# Design review: an antibody Fv against a peptidase inhibitor I78 family protein

The target was a peptidase inhibitor I78 family-domain-containing protein from Tuberaceae.

Target sequence (residues unprefixed): MSSNEERTFNRLLDEQRAQNNPASVNTASEAEWRTKLSGKKIIDGQAYSADTFSKRDLPEKHRVIPPGVVVTKDYHHDRLNVHVDEQGNTTHVTFG

Starting Fv (heavy chain H:, light chain L:, each numbered sequentially): VH: QVQLVQSGAEVKKPGASVKVSCKASGYTFTDHIMHWVRQAPGQGLEWMGRIDPSDGDTKYAPRLQDRVTMTRDTSTSTVYMELSSLRSEDTAVYYCARDQLWTLDYWGQGTTVTVSS VL: DVVMTQSPLSLPVTLGQPASISCKSSQSLDDDYGGYPVNWFQQRPGQSPRRLIYWLSKRASGVPDRFSGSGSGTDFTLKISRVEAEDVGVYYCMQNLDDVATFGQGTRLEIK

The two are predicted to dock like this:
Amino acid sequence: MSSNEERTFNRLLDEQRAQNNPASVNTASEAEWRTKLSGKKIIDGQAYSADTFSKRDLPEKHRVIPPGVVVTKDYHHDRLNVHVDEQGNTTHVTFG
Amino acid sequence: QVQLVQSGAEVKKPGASVKVSCKASGYTFTDHIMHWVRQAPGQGLEWMGRIDPSDGDTKYAPRLQDRVTMTRDTSTSTVYMELSSLRSEDTAVYYCARDQLWTLDYWGQGTTVTVSS
Amino acid sequence: DVVMTQSPLSLPVTLGQPASISCKSSQSLDDDYGGYPVNWFQQRPGQSPRRLIYWLSKRASGVPDRFSGSGSGTDFTLKISRVEAEDVGVYYCMQNLDDVATFGQGTRLEIK
């Protein structure tokens, strides 16, 4: 089994485990989005690079949270919160 | 430091065209949508349209879409706004403004276009 | 195609008194789809527009804390806690959800 095939298999196995546990599903989905967005600048345009991510490709239920914005304490288990700095670079992500 | 530098003032006759430039510096040009906004004397701010400099995609205000064309040159980090079939009501100051996540954080100095018969 | 409607369009205020400007959007500016698209600009007589408030409630650099922005859904407000002589000018709300930047008609603030 090649190194790429082994990583693909392990990823699929992790997804199956996440499907069987709702709390695990949120953790796996958050980890997936952390990987996709980590260190990337959220941009308005559609054409982007390895260092950017288009706002339009975020999940339907999301919010982008700039620094210093007052955020409600409501909780939505399927809402992706993308925290960014003043330049739009992703600092961290959560679900809630 | 982000700067948007626009071309100089223009005087045009009705029926002519004008092309205003906006040169960007201090940031990655293709990361940010650029808007064009104008203000006629004594009037409010009017959004004209915007361009995505990464792929050249445009969206125009419906009132202007038959007369406005926005383009860019990524090699010079410059956007252009061309308004054709000029009328006296097109007399205004024309601004470019950079989009940053729901705000227009940097504006050009403005370009006065005067249309007189 | 979001329309921003300001009221009042003319706002005479006594020095030192509070002022409030309303802006209504033609559709909800839902933050679940990308955050806080509402902005406020100030234009002093003879000057270019200046950003006051962005991301709904964040003050731009150099803007005094007597300015505040708030709102949700379709209803947004700019407040000035104590109007000063330098605050004379026209105030515009703006939204730019979905890459369209549409402005309110402006509110002319004057000292009476």

All structures and binding outcomes were computed predictions, and none was measured.

## 1. H:H32→Y

When H:H32→Y was applied, contact with the target was predicted to weaken. The histidine, in CDR-H1, had hydrogen-bonded to K41. The variant could not be placed reliably on the target, leaving the cause unclear, and the starting Fv remained the working design.

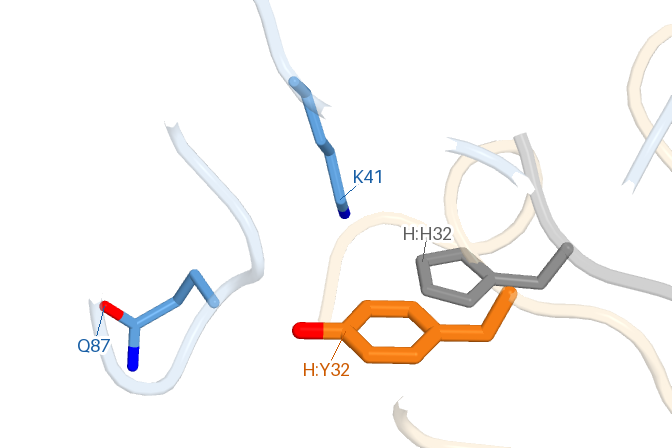
H:H32→Y near K41 and Q87, with the old side chain gray, the new one orange and target residues blue. Dashes in these pictures mark polar contacts in a single prediction; a bond that most other predictions lack is treated as absent in the text.

## 2. H:L101→W and L:K58→Y

Predicted affinity following H:L101→W and L:K58→Y turned out far lower. H:L101 in CDR-H3 had grazed I42, V84 and G88, while L:K58 in CDR-L2 had formed a salt bridge with E86 and a hydrogen bond to the P67 backbone. No dependable complex emerged, and both replacements were dropped. Crowding by tryptophan or loss of the lysine's charge could have been responsible.

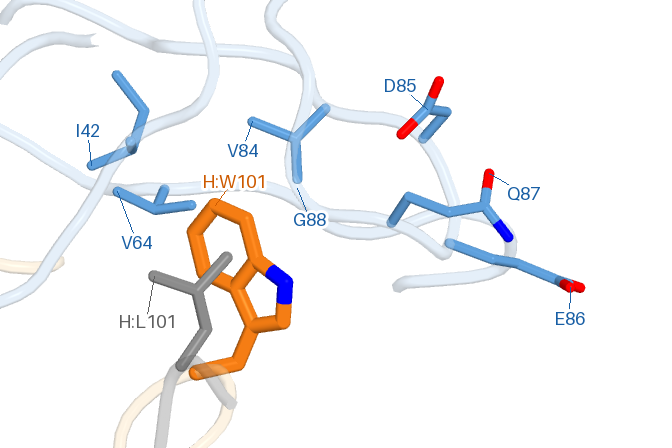
H:L101→W with I42, V64 and the stretch from V84 to G88.

## 3. H:H32→Y and L:W55→I

With H:H32→Y and L:W55→I in place, predicted binding fell sharply. L:W55 in CDR-L2 had rested against P66, P67, V69 and E86, a largely nonpolar patch that isoleucine probably could not cover as well. The variant's geometry was uncertain, however, and H:H32→Y had already hurt alone. Neither was kept.

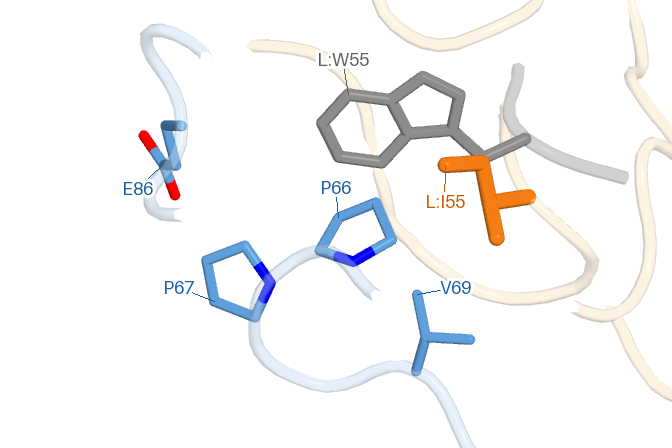
L:W55→I with P66, P67, V69 and E86.

## 4. H:D55→N and L:D32→F

When H:D55→N and L:D32→F were applied, modelled binding persisted essentially unchanged. In CDR-H2, H:N55 turned a marginal contact with Q46 into a hydrogen bond. In CDR-L1, L:F32 lay against K61 and R79 but gave up the aspartate's salt bridge to R79 and backbone hydrogen bond with H62. Gains and losses may have cancelled, and the working design stood.

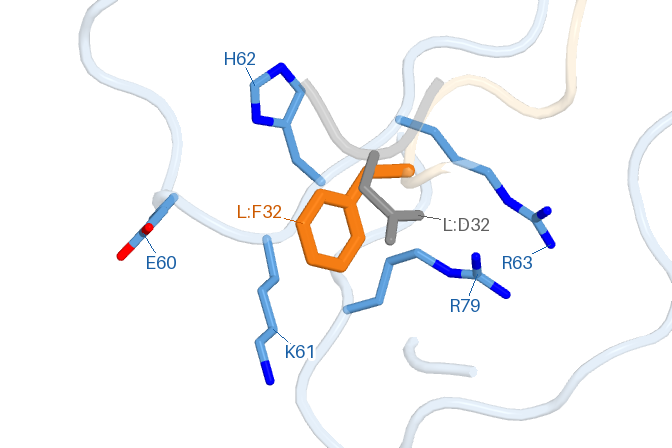
L:D32→F with K61, H62, R79 and neighbouring target residues.

## 5. L:V38→L

Computed affinity following L:V38→L turned out about the same. Neither side chain at this CDR-L1 position made a persistent target contact, consistent with a neutral exchange of similar hydrophobic residues. The valine stayed.

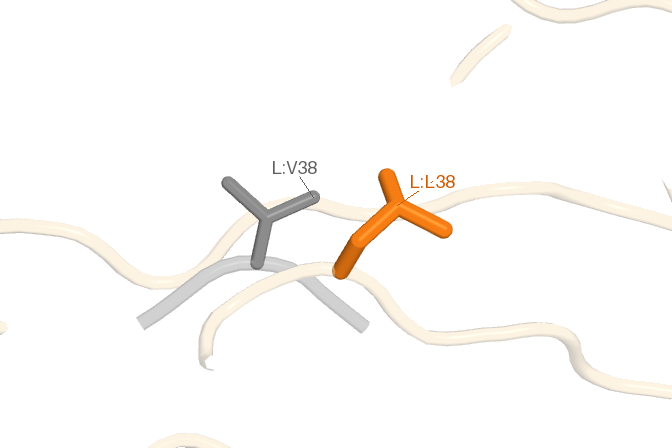
L:V38→L, with no target residue near enough to draw.

## 6. L:D32→Q

With L:D32→Q in place, predicted binding stayed level. Glutamine lost the aspartate's contacts with H62 and R79, and L:Y36 left V69, while H:L101 gained packing against I42 and L:W55 against V64. The R79 salt bridge therefore looked dispensable, although the replacement was not adopted.

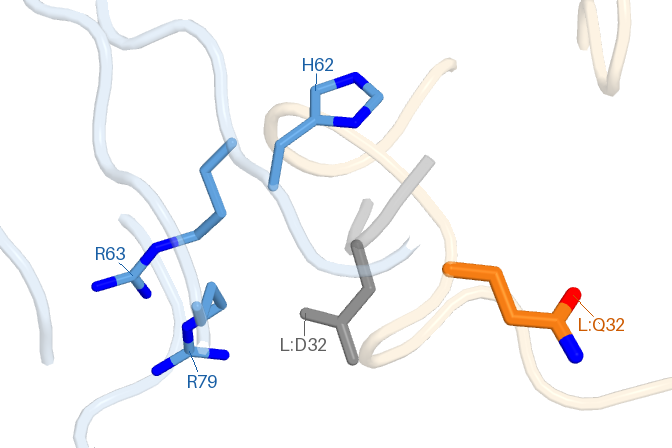
L:D32→Q with H62, R63 and R79.

## 7. L:Y33→S and L:G35→H

When L:Y33→S and L:G35→H were applied, binding was expected to hold roughly steady. L:Y33 had shared a backbone hydrogen bond with H62, and L:G35 had only brushed V64. Both new residues instead leaned on R63, while the L:D32 salt bridge to R79 and L:Y36 packing against V69 disappeared. CDR-L1 seemed able to trade one set of contacts for another, but the pair was not carried forward.

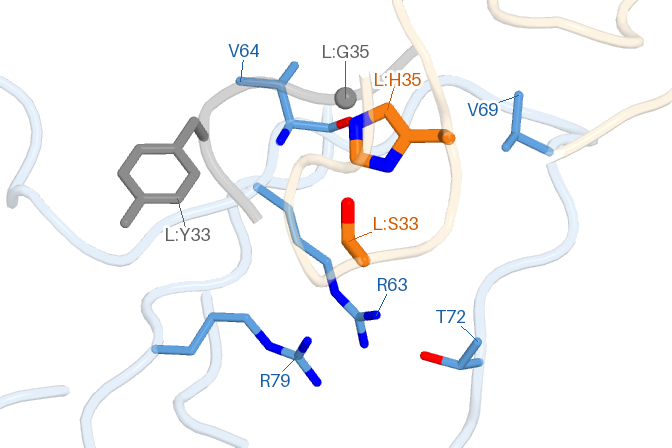
L:Y33→S and L:G35→H near R63, V64, V69 and R79, with the old binder laid onto the new pose.

## 8. H:Q100→F and L:D99→N

Predicted affinity following H:Q100→F and L:D99→N turned out higher, and this variant became the working design. In CDR-H3, glutamine's hydrogen bonds to the E86 and Q87 backbone gave way to phenylalanine packing across E86, Q87 and G88. In CDR-L3, asparagine surrendered a salt bridge with R56 but removed a negative charge near D44. H:R50 also no longer sat close to the like-charged R56. Broader packing and reduced repulsion were both plausible causes, which this variant could not separate.

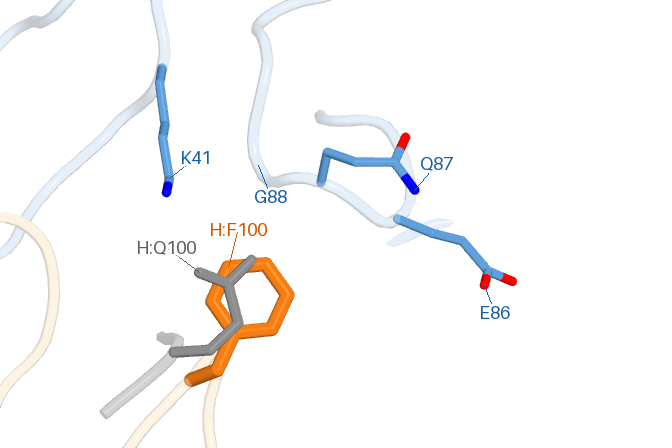
H:Q100→F with K41, E86, Q87 and G88.

## 9. H:H32→Y

With H:H32→Y in place on the new working design, predicted binding fell. Tyrosine still hydrogen-bonded to K41, so the contacts did not explain the decline, though the larger ring may have fitted less comfortably. The histidine was retained.

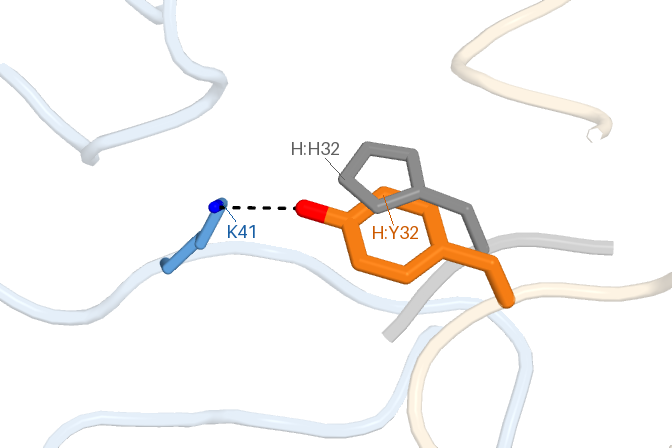
H:H32→Y beside K41.

## 10. H:F100→S and L:W55→I

When H:F100→S and L:W55→I were applied, contact with the target was predicted to weaken greatly. H:F100 had covered E86 to G88, and L:W55 had covered P66, P67 and V69. Shrinking both aromatics probably removed too much packing, and the variant, which had no credible docked arrangement, was discarded. L:W55→I had now accompanied two large losses, each time with another replacement.

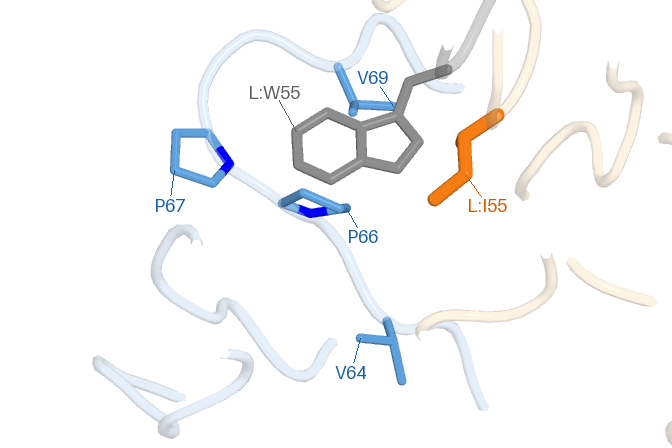
L:W55→I with V64, P66, P67 and V69.

## 11. H:D52→N and H:S54→M

Modelled affinity following H:D52→N and H:S54→M turned out much lower. In CDR-H2, H:D52 had formed a salt bridge with R56, while H:S54 had hydrogen-bonded to the Q46 backbone and, through its own backbone, to Y48. Losing the charge or exchanging a small hydroxyl for a long nonpolar chain could have disrupted this network. No trustworthy structure distinguished those explanations, and both replacements were set aside.

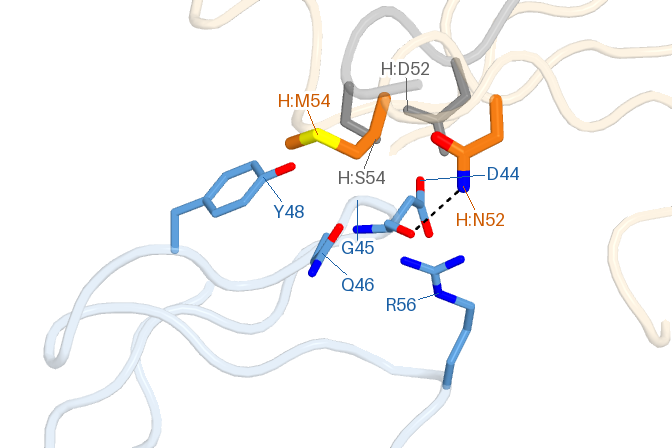
H:D52→N and H:S54→M with D44, G45, Q46, Y48 and R56.

## 12. H:S54→W and L:N99→R

With H:S54→W and L:N99→R in place, predicted binding fell steeply. Tryptophan may have been too bulky for the serine's site beside Q46 and Y48. Arginine replaced a light contact with D44 and may have brought positive charge too near K55 and R56. The binding mode was unresolved, so both readings remained tentative, and neither replacement was kept.

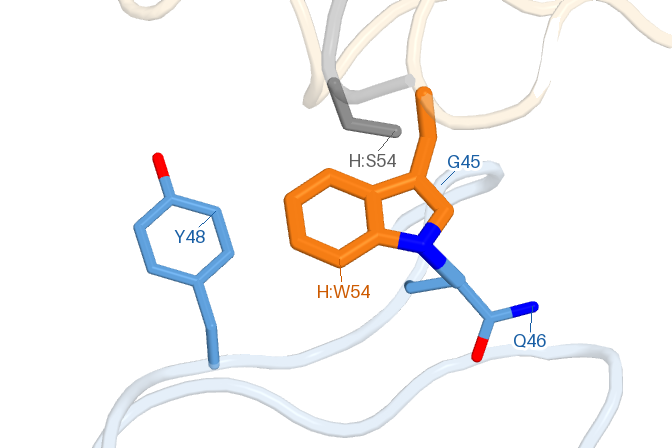
H:S54→W with G45, Q46 and Y48.

## 13. H:D99→Q

When H:D99→Q was applied, contact with the target was predicted to strengthen greatly, and the replacement joined the working design. The CDR-H3 aspartate had held its negative charge close to D44, whereas neutral glutamine packed against that residue. Nearby, H:I33 gained packing against G45, H:D52 a hydrogen bond to the Q46 backbone, and H:S54 packing against Y48. Relieving the repulsion probably let the heavy chain settle onto this target loop, outweighing the loss of an H:D55 salt bridge to R56 and L:W55 contact with P67.

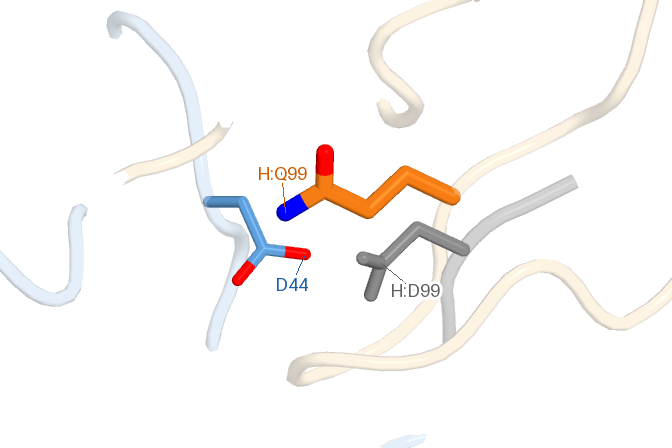
H:D99→Q beside D44.

## 14. L:N99→D

Computed affinity following L:N99→D turned out lower, so the asparagine stayed. The restored aspartate gained a salt bridge with K55 but again placed like charge near D44. H:D31 also lost packing against K41, and H:L101 against V64. This single reversion supported a neutral residue here, apparently because repulsion cost more than the salt bridge returned.

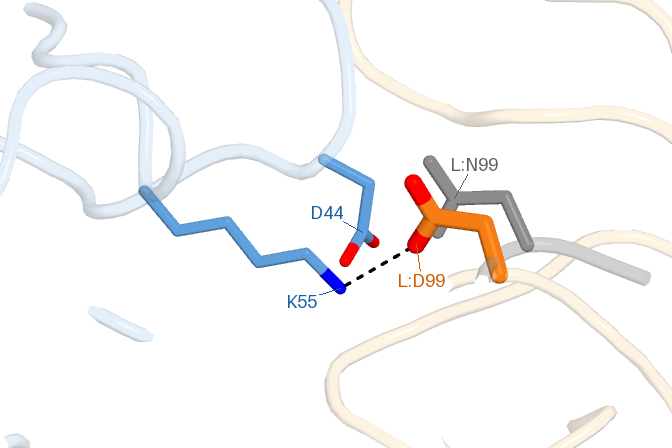
L:N99→D with D44 and K55.

## 15. H:H32→Y and L:Y33→F

With H:H32→Y and L:Y33→F in place, predicted binding fell a long way. The hydrogen bond to K41 survived, but L:F33 lost the tyrosine's packing and backbone hydrogen bond with H62, merely skimming V70. H:L101 left V64, while L:D32 regained its R79 salt bridge. Removing the hydroxyl may have shifted CDR-L1, though its cost could not be separated from that of H:H32→Y. Both were dropped.

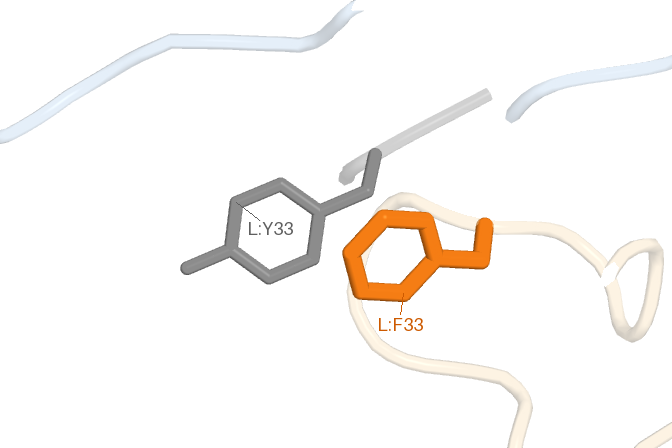
L:Y33→F with the old binder laid onto the new pose and no target residue near enough to draw.

## 16. L:Y33→F and L:N99→D

When L:Y33→F and L:N99→D were applied, binding was expected to weaken. L:F33 again lost the H62 contacts, and L:D99 sat near D44 despite bridging to both K55 and R56. Heavy-chain packing was lost at K41, G45 and Y48 but gained at I42 and A47. Since L:N99→D alone had produced a comparable decline, no clear penalty belonged to the phenylalanine. The working design stood.

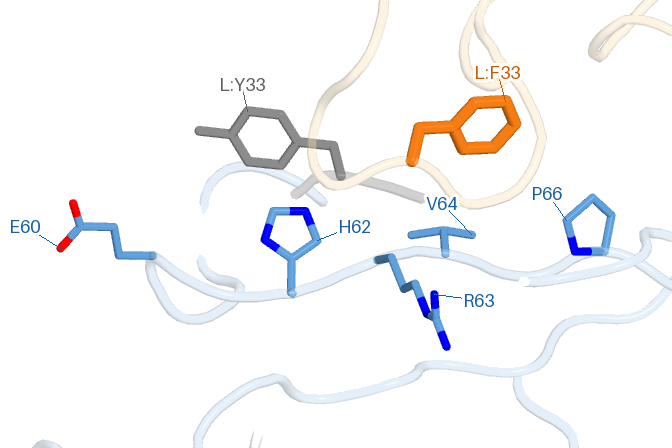
L:Y33→F with E60, H62, R63, V64 and P66.

## The final design and what the target wants

Variant 13 was the best overall. It carried H:D99→Q, H:Q100→F and L:D99→N, had a confidently modelled interface, and was predicted to bind far better than the start.

Final sequence: VH: QVQLVQSGAEVKKPGASVKVSCKASGYTFTDHIMHWVRQAPGQGLEWMGRIDPSDGDTKYAPRLQDRVTMTRDTSTSTVYMELSSLRSEDTAVYYCARQFLWTLDYWGQGTTVTVSS VL: DVVMTQSPLSLPVTLGQPASISCKSSQSLDDDYGGYPVNWFQQRPGQSPRRLIYWLSKRASGVPDRFSGSGSGTDFTLKISRVEAEDVGVYYCMQNLDNVATFGQGTRLEIK

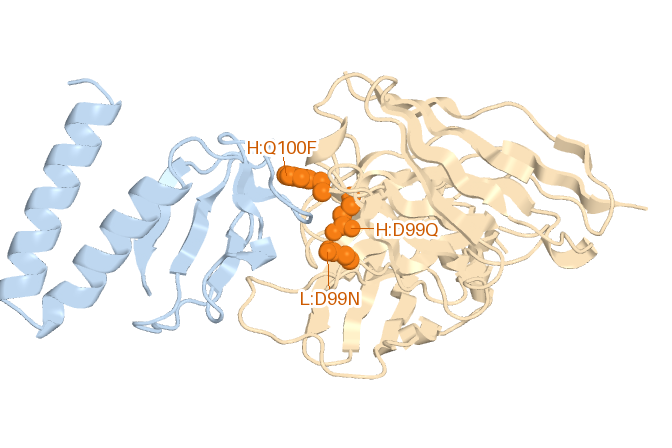
The final complex, with the target pale blue, the binder pale orange and side chains that differ from the start as orange spheres.

The predictions most clearly favored neutral amides facing D44. Single replacements supported both H:Q99 and L:N99 over aspartate, even where the acid offered a salt bridge.

They also favored designs with aromatics at H:F100, over E86 to G88, and L:W55, over P66 and V69, with H:L101 and H:W102 against V64. Polar support came from the small H:S54 beside Q46 and from salt bridges joining H:D31 to K41, H:D52 to R56 and L:K58 to E86. These preferences rested on paired replacements or contacts alone, whereas histidine at H:32 was directly preferred to tyrosine. CDR-L1 tolerated several changes without gaining from them.

The predictions argued against acidic side chains near D44 and, less directly, against bulk at H:54 or H:101 and shrinking the two aromatics at H:100 and L:55.